# Side-chain swaps in a nanobody against an archaeal Lrp/AsnC family regulator

Target, an Lrp/AsnC family transcriptional regulator from Archaea: MASLETQGTEQAFNKYYKDKIVTAIVGIETDVNRVEAVARSVVGHSYVEDTFIVTGDFDIILKVRFPEFWTLQEFLVDELSKVPGVRSIKTMMVLTTMKDQGKIMME

Starting nanobody, numbered sequentially along the chain: QVQLVESGGGLVQAGGSLRLSCAASGSIFNILLRGWYRQAPGKQRELVAAIDIGDRIKYADSVKGRFTISRDNAKNTVYLQMNSLKPGDTAVYYCNLMQLRNALIPFYWGQGTQVTVSS

A model of the two together, with the target as the first chain:
Amino acid sequence: MASLETQGTEQAFNKYYKDKIVTAIVGIETDVNRVEAVARSVVGHSYVEDTFIVTGDFDIILKVRFPEFWTLQEFLVDELSKVPGVRSIKTMMVLTTMKDQGKIMME
Amino acid sequence: QVQLVESGGGLVQAGGSLRLSCAASGSIFNILLRGWYRQAPGKQRELVAAIDIGDRIKYADSVKGRFTISRDNAKNTVYLQMNSLKPGDTAVYYCNLMQLRNALIPFYWGQGTQVTVSS
């Protein structure tokens, strides 16, 4: 991960993301009395595969899957950030899925 | 941090052309997406064109065939060539970058450049 912050990492990044579905884990902090309302705003979204209301530093965790980076940007900038009660959004890009929905994905 | 400066906007007659530039400065690395958005008075901001780290390109349907997005990595600049401009293209155009930084996705926006297309 540290090497992805250097000027020389763009080609390595292309290896992970060229021609691949973009998967991300999104952590959301909400206003205290808005957690369920925010979760309900996103559960029906076609790019959101899983939604969890959690304990800890985040209130909601999403697993999301996008065909292109502009759909990720559209979701974060034009949709999620505008949901009333969202205070912050942190997005973690998935490089490799090892197991998903109980299925081991590596061969 | 990343700073974005748009240029190239202005007043143009319908059917004319403009070329927008967006120069990026600062800590430019791991740019996942470079894009142009526009916002007309009373309307929501909309995506016009985007080019991702793998050089996949998206255009809004209303601009396909007329607008071309491109980038010059040596200059940290993204361009929007706008041909066959119509009055409906009148808007403030914003440059945007989506960066991966320390496992976070910060977004950066320029100040916007006005494009006005007169009939």
């Amino acid at each position: 991960m540290a090497s992805l912050e250097t000027q020389g990492t763009e080609q390595a990044f292309n290896k992970y993301y060229k021609d691949k579905i973009v998967t991300a884990i999104v952590g959301i902090e909400t206003d205290v009395n808005r957690v369920e309302a925010v979760a309900r705003s996103v559960v029906g979204h076609s790019y959101v595969e899983d939604t969890f209301i959690v304990t800890g530093d985040f209130d909601i965790i999403l697993k999301v899957r996008f065909p292109e980076f502009w759909t990720l940007q559209e979701f974060l900038v034009d949709e999620l950030s505008k949901v009333p009660g969202v205070r912050s959004i942190k997005t973690m890009m998935v490089l490799t899925t090892m197991k998903d929905q109980g299925k081991i994905m590596m061969e | 941090q990343v700073q974005l400066v748009e240029s190239g906007g202005g007043l143009v007659q319908a059917g004319g052309s403009l070329r927008l530039s967006c120069a990026a400065s600062g800590s430019i690395f791991n740019i996942l997406l470079r894009g142009w958005y526009r916002q007309a008075p009373g309307k929501q901001r909309e995506l016009v064109a985007a080019i991702d780290i793998g050089d996949r390109i998206k255009y809004a349907d209303s601009v396909k065939g007329r607008f071309t997005i491109s980038r010059d990595n040596a200059k940290n600049t993204v361009y929007l060539q706008m041909n066959s401009l119509k009055p409906g293209d009148t808007a403030v155009y914003y440059c945007n970058l989506m960066q991966l930084r320390n496992a976070l996705i910060p977004f950066y926006w320029g100040q916007g450049t006005q494009v006005t297309v007169s009939s």

All structures and binding outcomes here come from computed models of the complex and are not measurements.

## Arg56Ser/Asn96Val

Will Arg56Ser/Asn96Val let the binder engage the target more strongly than the starting design, our first baseline?

No, less strongly, the model predicts. In the baseline, CDR2's Arg56 hydrogen-bonds to the backbone of target Pro67 and rests on target Trp70, while CDR3's Asn96 hydrogen-bonds to target Gln73. Serine is much shorter than arginine, and valine's side chain cannot hydrogen-bond. The variant has no reliable modelled pose, so either loss could be responsible. Both swaps are dropped.

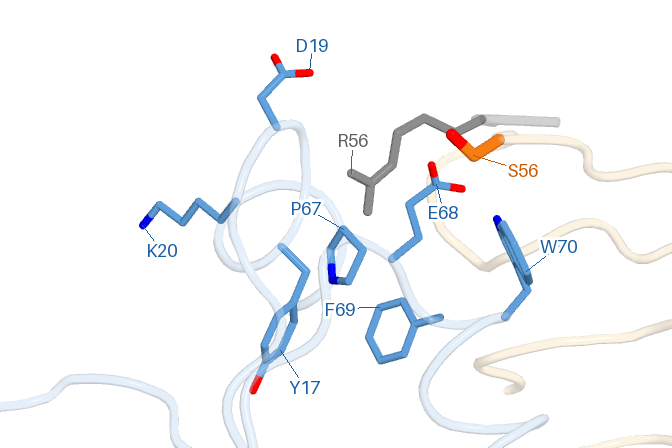
Arg56Ser near target Pro67, Glu68 and Trp70, with the old side chain gray, the new one orange and target residues blue. Throughout, dashed lines are the polar contacts of just the one model drawn; the text follows the consensus of the predictions, so the two can differ.

## Leu33Gly/Ile53Ser

Does Leu33Gly/Ile53Ser reduce the binder's predicted affinity?

Yes, it does. Leu33 in CDR1 lies against the target's Phe69, Trp70 and Gln73, and Ile53 in CDR2 against its Glu10, Phe13 and Phe69. Glycine and serine offer little to cover these aromatic rings, which probably explains why the model cannot place the variant with confidence. The baseline stands.

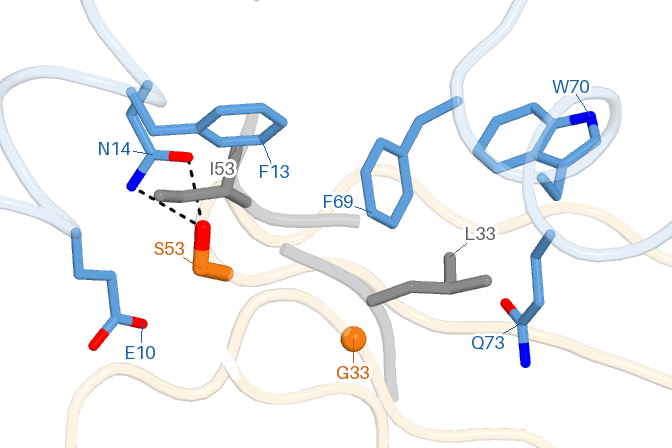
Leu33Gly and Ile53Ser beside target Phe13, Phe69 and Trp70.

## Ile53Phe/Gly54Asn/Lys58Tyr/Ala103Gly

True or false: is Ile53Phe/Gly54Asn/Lys58Tyr/Ala103Gly predicted to bind less tightly than the baseline?

False; it is predicted to bind more tightly, and becomes the baseline. Phe53 keeps the target's Phe13 and Phe69 and trades Glu10 for Asn14 and Tyr17. Asn54 packs against target Lys18, where glycine only grazed Asn14. Tyr58 takes over lysine's place on target Trp70, CDR3's Gly103 remains peripheral, and binder Asp52 eases off target Phe69. A ring nestled among the target's aromatics is a plausible source of the gain, though no swap is tested alone.

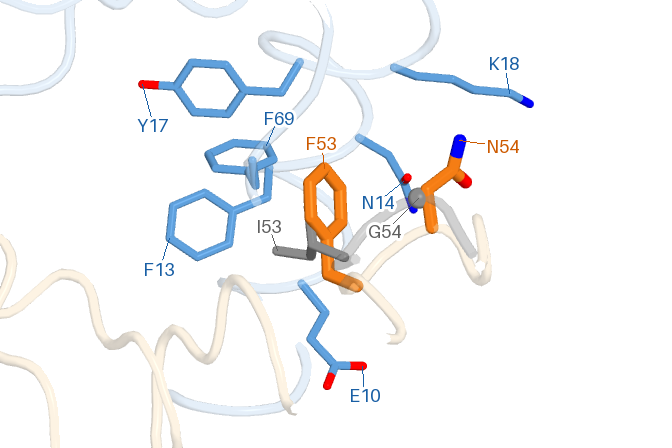
Ile53Phe and Gly54Asn with target Phe13, Asn14, Tyr17, Lys18 and Phe69.

## Phe107His

What is the predicted consequence of Phe107His for binding?

Reduced binding, so phenylalanine stays. This CDR3 residue covers Gln73, Leu76 and Val77 on a target helix. Histidine keeps Gln73 and Val77 but loses Leu76, suggesting that a smaller, more polar ring is a poorer match for this greasy patch.

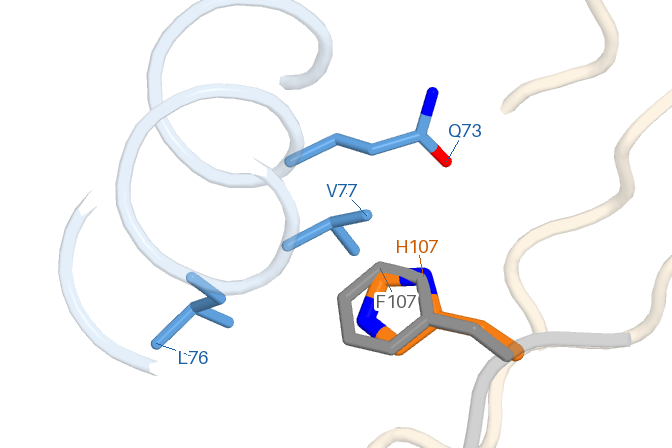
Phe107His against target Gln73, Leu76 and Val77.

## Ile31Met/Asp52Met/Asn54Gln/Ile105Ser

Will Ile31Met/Asp52Met/Asn54Gln/Ile105Ser strengthen the binder's hold on the target?

No, the predicted hold is far weaker, and the variant is discarded. The binder's Ile31 and Asp52 make only glancing contacts in the baseline, and Asn54 leans on target Lys18. CDR3's Ile105 forms a backbone-to-backbone hydrogen bond with Thr91 on a target strand and packs against Thr91 and Met93. Serine could keep that bond but would supply little of the packing. With no dependable pose for the variant, this remains just one possible cause.

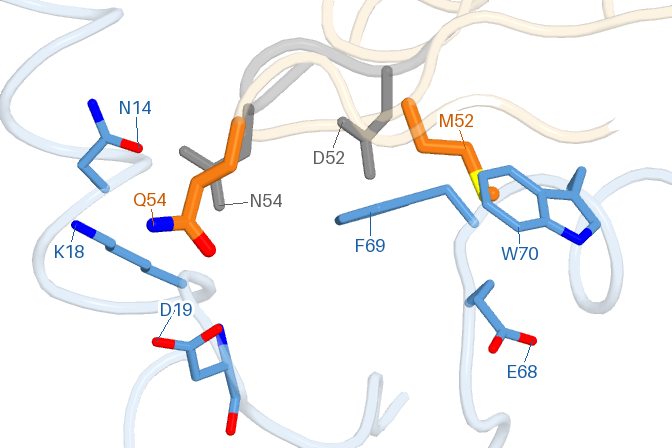
Asn54Gln and Asp52Met, with the variant laid onto the earlier design's pose, near target Lys18, Phe69 and Trp70.

## Ile28Leu/Leu32Phe

Does Ile28Leu/Leu32Phe lower affinity for the target?

No, predicted affinity is about the same, and the baseline is kept. The binder, however, docks differently. In CDR1, residue 28 goes from brushing target Thr6 to lying on Leu76, Val77 and Ile89, while residue 32 leaves target Phe13 and Phe69 for Gln73 and Val77. The tie therefore says little about how either swap fits the original pose.

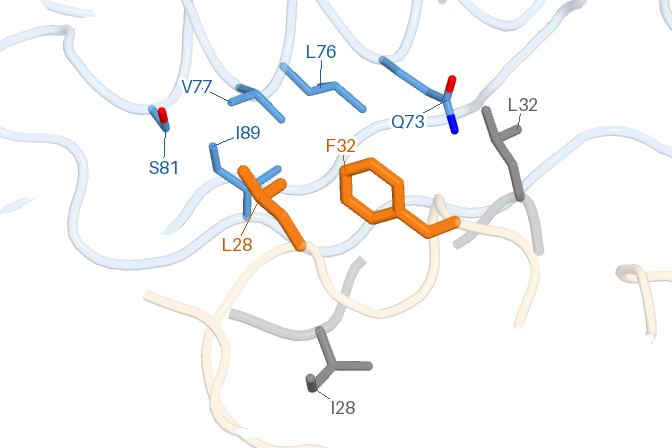
Ile28Leu and Leu32Phe, with the old binder laid onto the new pose, near target Gln73, Leu76, Val77 and Ile89.

## Pro106Gln

Is it true that the Pro106Gln variant binds less tightly than the baseline?

No; it is predicted to bind far more tightly, and is the new baseline. Neither residue makes steady contact with the target. Elsewhere, framework Tyr37 gains a hydrogen bond to target Glu74, binder Met98 loses target Phe69, and binder Asp52 comes close to the like-charged target Glu68. These shifts do not readily explain so large a gain. Removing proline's rigid ring may help CDR3 seat the flanking Ile105 and Phe107.

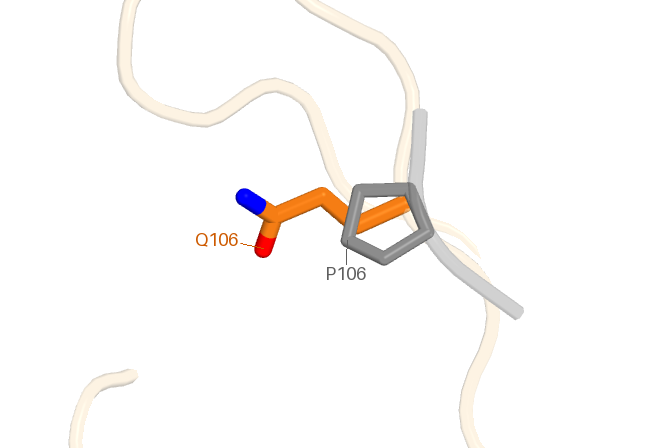
Pro106Gln, with no target residue close enough to be drawn.

## Ser27Arg/Asn30Asp

How does Ser27Arg/Asn30Asp affect predicted binding?

It leaves binding essentially unaltered, and is not adopted. CDR1 position 27 has no lasting target contact as serine or arginine. Asn30 skims the target's Thr9, Glu10 and Phe13, whereas Asp30 packs on Thr9 and hydrogen-bonds to the backbone of Glu10. An added hydrogen bond need not bring a net gain.

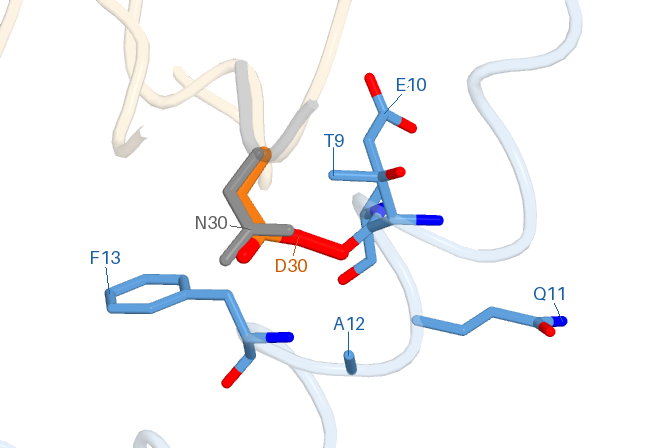
Asn30Asp beside target Thr9, Glu10 and Phe13.

## Phe29His

Will Phe29His let the binder engage the target more strongly?

No, about as strongly in the model, so Phe29 remains. This CDR1 ring only brushes the target's Glu5, Thr9 and Glu10, and histidine is just as loosely placed by Met1, Thr6 and Glu10. The same exchange is costly at binder position 107, probably because that ring has close packing to lose.

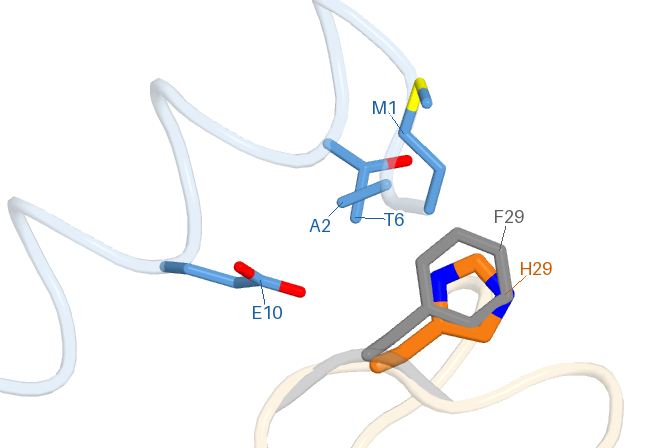
Phe29His, with the old binder laid onto the new pose, near target Met1, Thr6 and Glu10.

## Leu33Glu

Does Leu33Glu reduce the binder's affinity?

Yes, predicted affinity falls sharply, and the swap is rejected. Leucine sits against the target's Phe69, Trp70 and Gln73; with glutamate, no convincing pose emerges. Burying a charge against aromatic rings is generally costly. Together with the earlier variant containing Gly33, this suggests that the position needs nonpolar bulk.

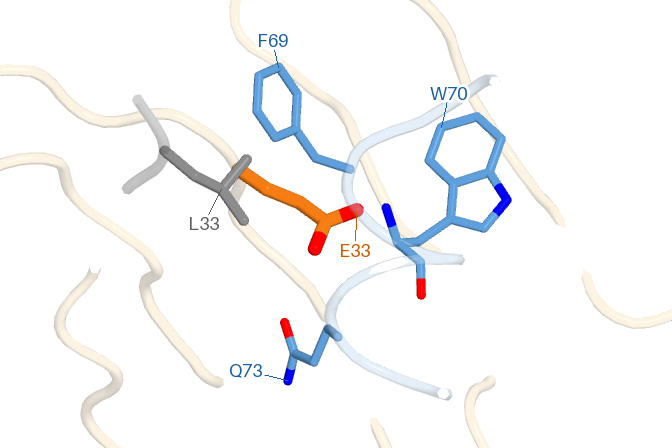
Leu33Glu among target Phe69, Trp70 and Gln73.

## Asn30Asp/Gly103Ser

True or false: does Asn30Asp/Gly103Ser bind less tightly than the baseline?

True, by prediction, and neither swap is kept. This time Asp30 only grazes target Thr9, losing asparagine's light contacts with Glu10 and Phe13 and forming no backbone hydrogen bond. Ser103, like glycine, skims target Thr91 and Met92, and also brushes Met93. Asp30 is tolerated alongside Arg27, which casts some suspicion on Ser103, but such faint contacts do not settle the cause.

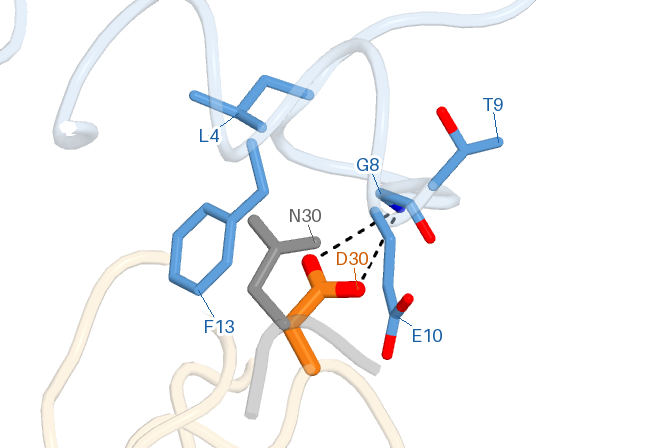
Asn30Asp near target Thr9, Glu10 and Phe13.

## Asn96His

What does Asn96His do to binding?

It reduces predicted binding, so asparagine stays. Histidine preserves the hydrogen bond to target Gln73, but the binder's framework suffers: Tyr37 loses its bond to target Glu74, and Leu47 comes away from target Trp70 and Glu74. The bulkier ring may keep its own partner while nudging the framework off the helix.

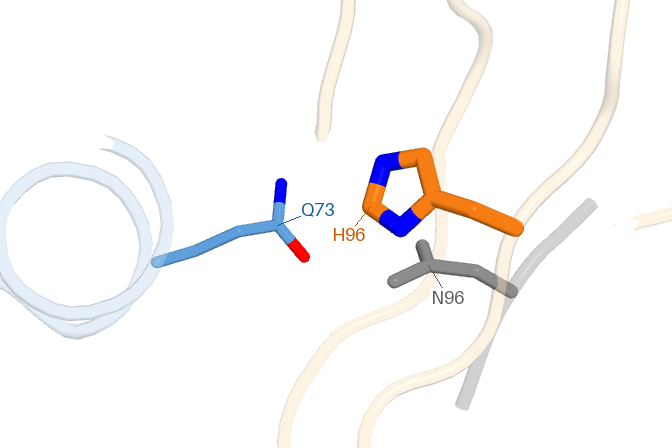
Asn96His beside target Gln73.

## Ile28Asn/Asn30Gly/Met98Phe/Phe107Gly

Will Ile28Asn/Asn30Gly/Met98Phe/Phe107Gly give a stronger grip on the target?

No, a much weaker one is predicted, and the baseline holds. The binder's Ile28 and Asn30 have little contact to lose, but Met98 rests on target Gln73 and Phe107 spans target Gln73, Leu76 and Val77. The variant cannot be placed reliably. Stripping away the ring at 107 is a likely contributor, since even histidine falls short there, though a rigid ring at 98 might also crowd the helix.

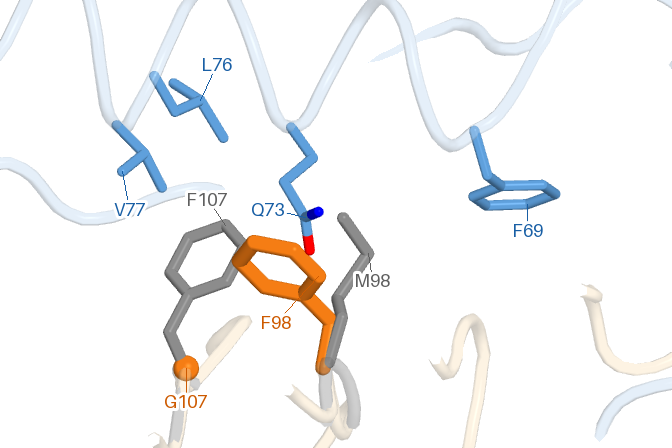
Met98Phe and Phe107Gly, with the variant laid onto the earlier design's pose, by target Phe69, Gln73, Leu76 and Val77.

## Leu104Asn

Does Leu104Asn cost the binder any affinity?

No, computed affinity hardly moves, and Leu104 is retained. Both side chains at this CDR3 position lie against Lys90 on the target strand. Lysine has a hydrocarbon stem and a charged tip, which may be why a nonpolar or a polar neighbor serves about equally well.

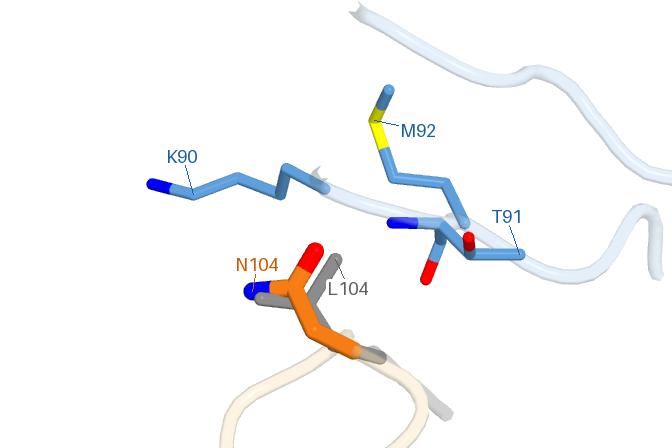
Leu104Asn next to target Lys90, Thr91 and Met92.

## Ser27Glu/Ile28Leu/Leu100Tyr/Phe107Asp

Is it true that Ser27Glu/Ile28Leu/Leu100Tyr/Phe107Asp binds less tightly than the baseline?

Yes, far less tightly in the prediction, and it is set aside. Binder positions 27 and 28 stay clear of the target. CDR3's Tyr100 keeps leucine's contact with target Phe13, adds Met93, and hydrogen-bonds to the backbones of Thr91 and Met93. Asp107 hydrogen-bonds to target Gln73 and still touches Val77, but gives up Leu76.

Elsewhere, binder Met98 regains target Phe69 and Asp52 moves away from Glu68, while binder Tyr37 loses its bond to Glu74 and Arg56 its salt bridge with Glu68. The new hydrogen bonds apparently cannot offset the losses. A charge on the hydrophobic patch is a reasonable suspect, though it is not isolated here.

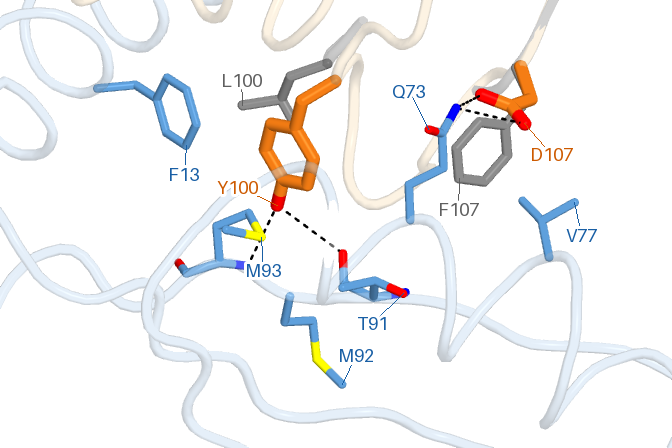
Leu100Tyr and Phe107Asp, with the old binder laid onto the new pose, near target Phe13, Gln73, Val77, Thr91 and Met93.

## Ile57Leu

What is the expected effect of Ile57Leu on binding?

Little or none, so the baseline is unchanged. Both isomers at this CDR2 position merely skim target Trp70. Binder Asp52 no longer sits close to target Glu68, but easing that like-charge pairing brings no evident benefit.

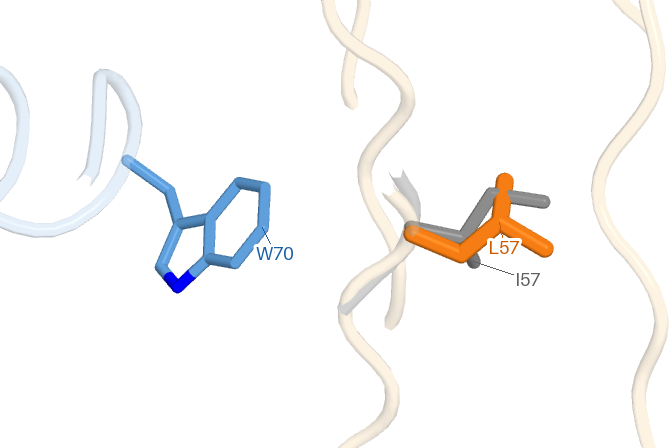
Ile57Leu, with the old binder laid onto the new pose, near target Trp70.

## Gly26Ser/Leu32Ile

Will Gly26Ser/Leu32Ile make the binder engage more strongly?

No, predicted binding is about level, and the swaps are not carried forward. Binder position 26 has no steady target contact either way. Ile32 packs against target Phe13 and Phe69 as leucine does, although framework Leu47 slips off target Trp70. Position 32 seems to accept either aliphatic shape.

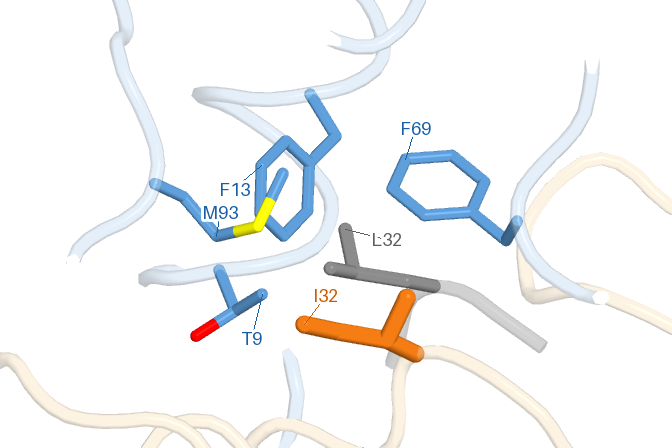
Leu32Ile with target Phe13 and Phe69.

## Ile57Thr/Tyr58His

Does Ile57Thr/Tyr58His reduce affinity for the target?

No, it raises predicted affinity, and the variant becomes the baseline. His58 stays on target Trp70, as tyrosine did, while residue 57 shifts its light touch from Trp70 to target Glu68. Binder Arg56 now packs against Glu68, and framework Asn73 gains a hydrogen bond to target Glu10. Binder Asp52 moves away from Glu68, and Leu100 leaves target Phe13.

The gain may come from a subtle reseating of CDR2, with neither swap separately credited. Relief of the Asp52 repulsion is unlikely to suffice, since Ile57Leu achieves that too.

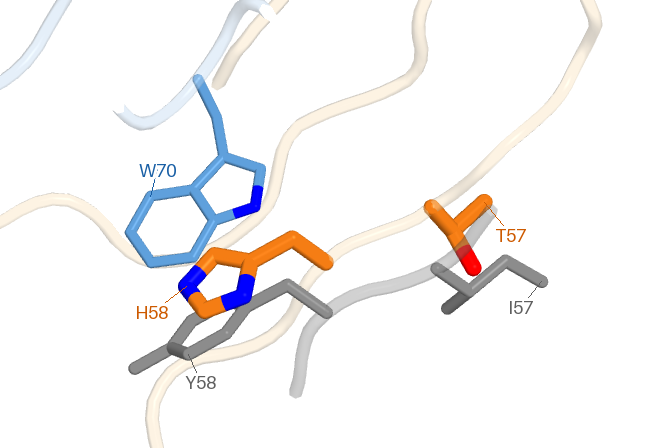
Ile57Thr and Tyr58His beside target Trp70.

## Leu32Phe

True or false: does Leu32Phe alone bind less tightly than the baseline?

True, according to the model, so leucine stays. Phenylalanine keeps the target's Phe13 and Phe69 and also reaches Tyr17 and Met93, so lost contacts do not explain the decline. The ring may crowd a site that suits leucine or isoleucine. That would fit its earlier pairing with Ile28Leu, which matches its baseline only in a different pose.

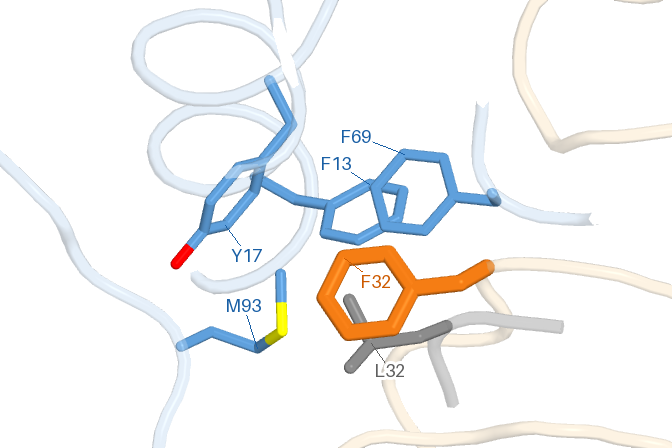
Leu32Phe among target Phe13, Tyr17, Phe69 and Met93.

## The resulting design

The best design is the Ile57Thr/Tyr58His variant, which differs from the start by Ile53Phe/Gly54Asn/Ile57Thr/Lys58His/Ala103Gly/Pro106Gln. It is predicted to bind far better than the starting nanobody, with a confidently modelled interface.

Its sequence: QVQLVESGGGLVQAGGSLRLSCAASGSIFNILLRGWYRQAPGKQRELVAAIDFNDRTHYADSVKGRFTISRDNAKNTVYLQMNSLKPGDTAVYYCNLMQLRNGLIQFYWGQGTQVTVSS

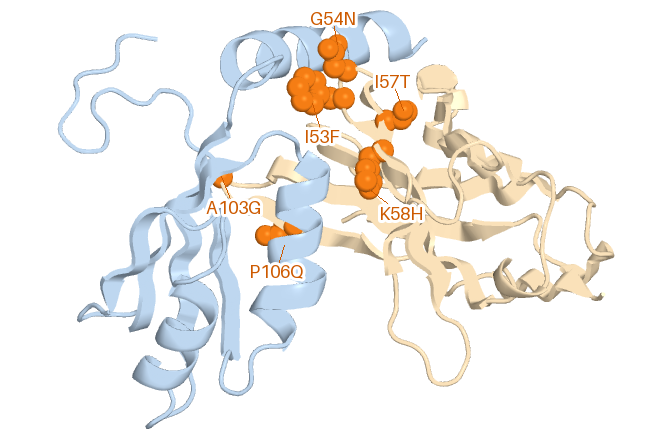
The whole final complex, target pale blue and binder pale orange, with side chains that differ from the start as orange spheres.

## What the target wants from a binder

The predictions favor nonpolar cover for the target's helical surface. Around target Phe13, Tyr17, Phe69 and Trp70, that means a medium aliphatic residue at binder position 32, leucine at 33 and, in the best design, phenylalanine at 53 and histidine at 58. Target Leu76 and Val77 are best served by binder Phe107. Along the target strand, binder Ile105 supplies packing and a backbone hydrogen bond, and glutamine is strongly favored over proline next door at 106.

Polar partners complete the modelled interface. Compact Asn96 bonds to target Gln73, framework Tyr37 to Gln73 and Glu74, and Arg56 to the Pro67 backbone. The binder's Arg56, Arg45 and Arg71 form salt bridges with the target's Glu68, Asp78 and Glu10, respectively, though the framework residues' contributions are untested. Binder positions 26, 27, 29 and 104 appear tolerant.

The predictions argue against a charge or lost bulk at 33, smaller or more polar residues at 107, phenylalanine at 32 and histidine at 96. They also caution against adding hydrogen bonds at the expense of existing hydrophobic packing.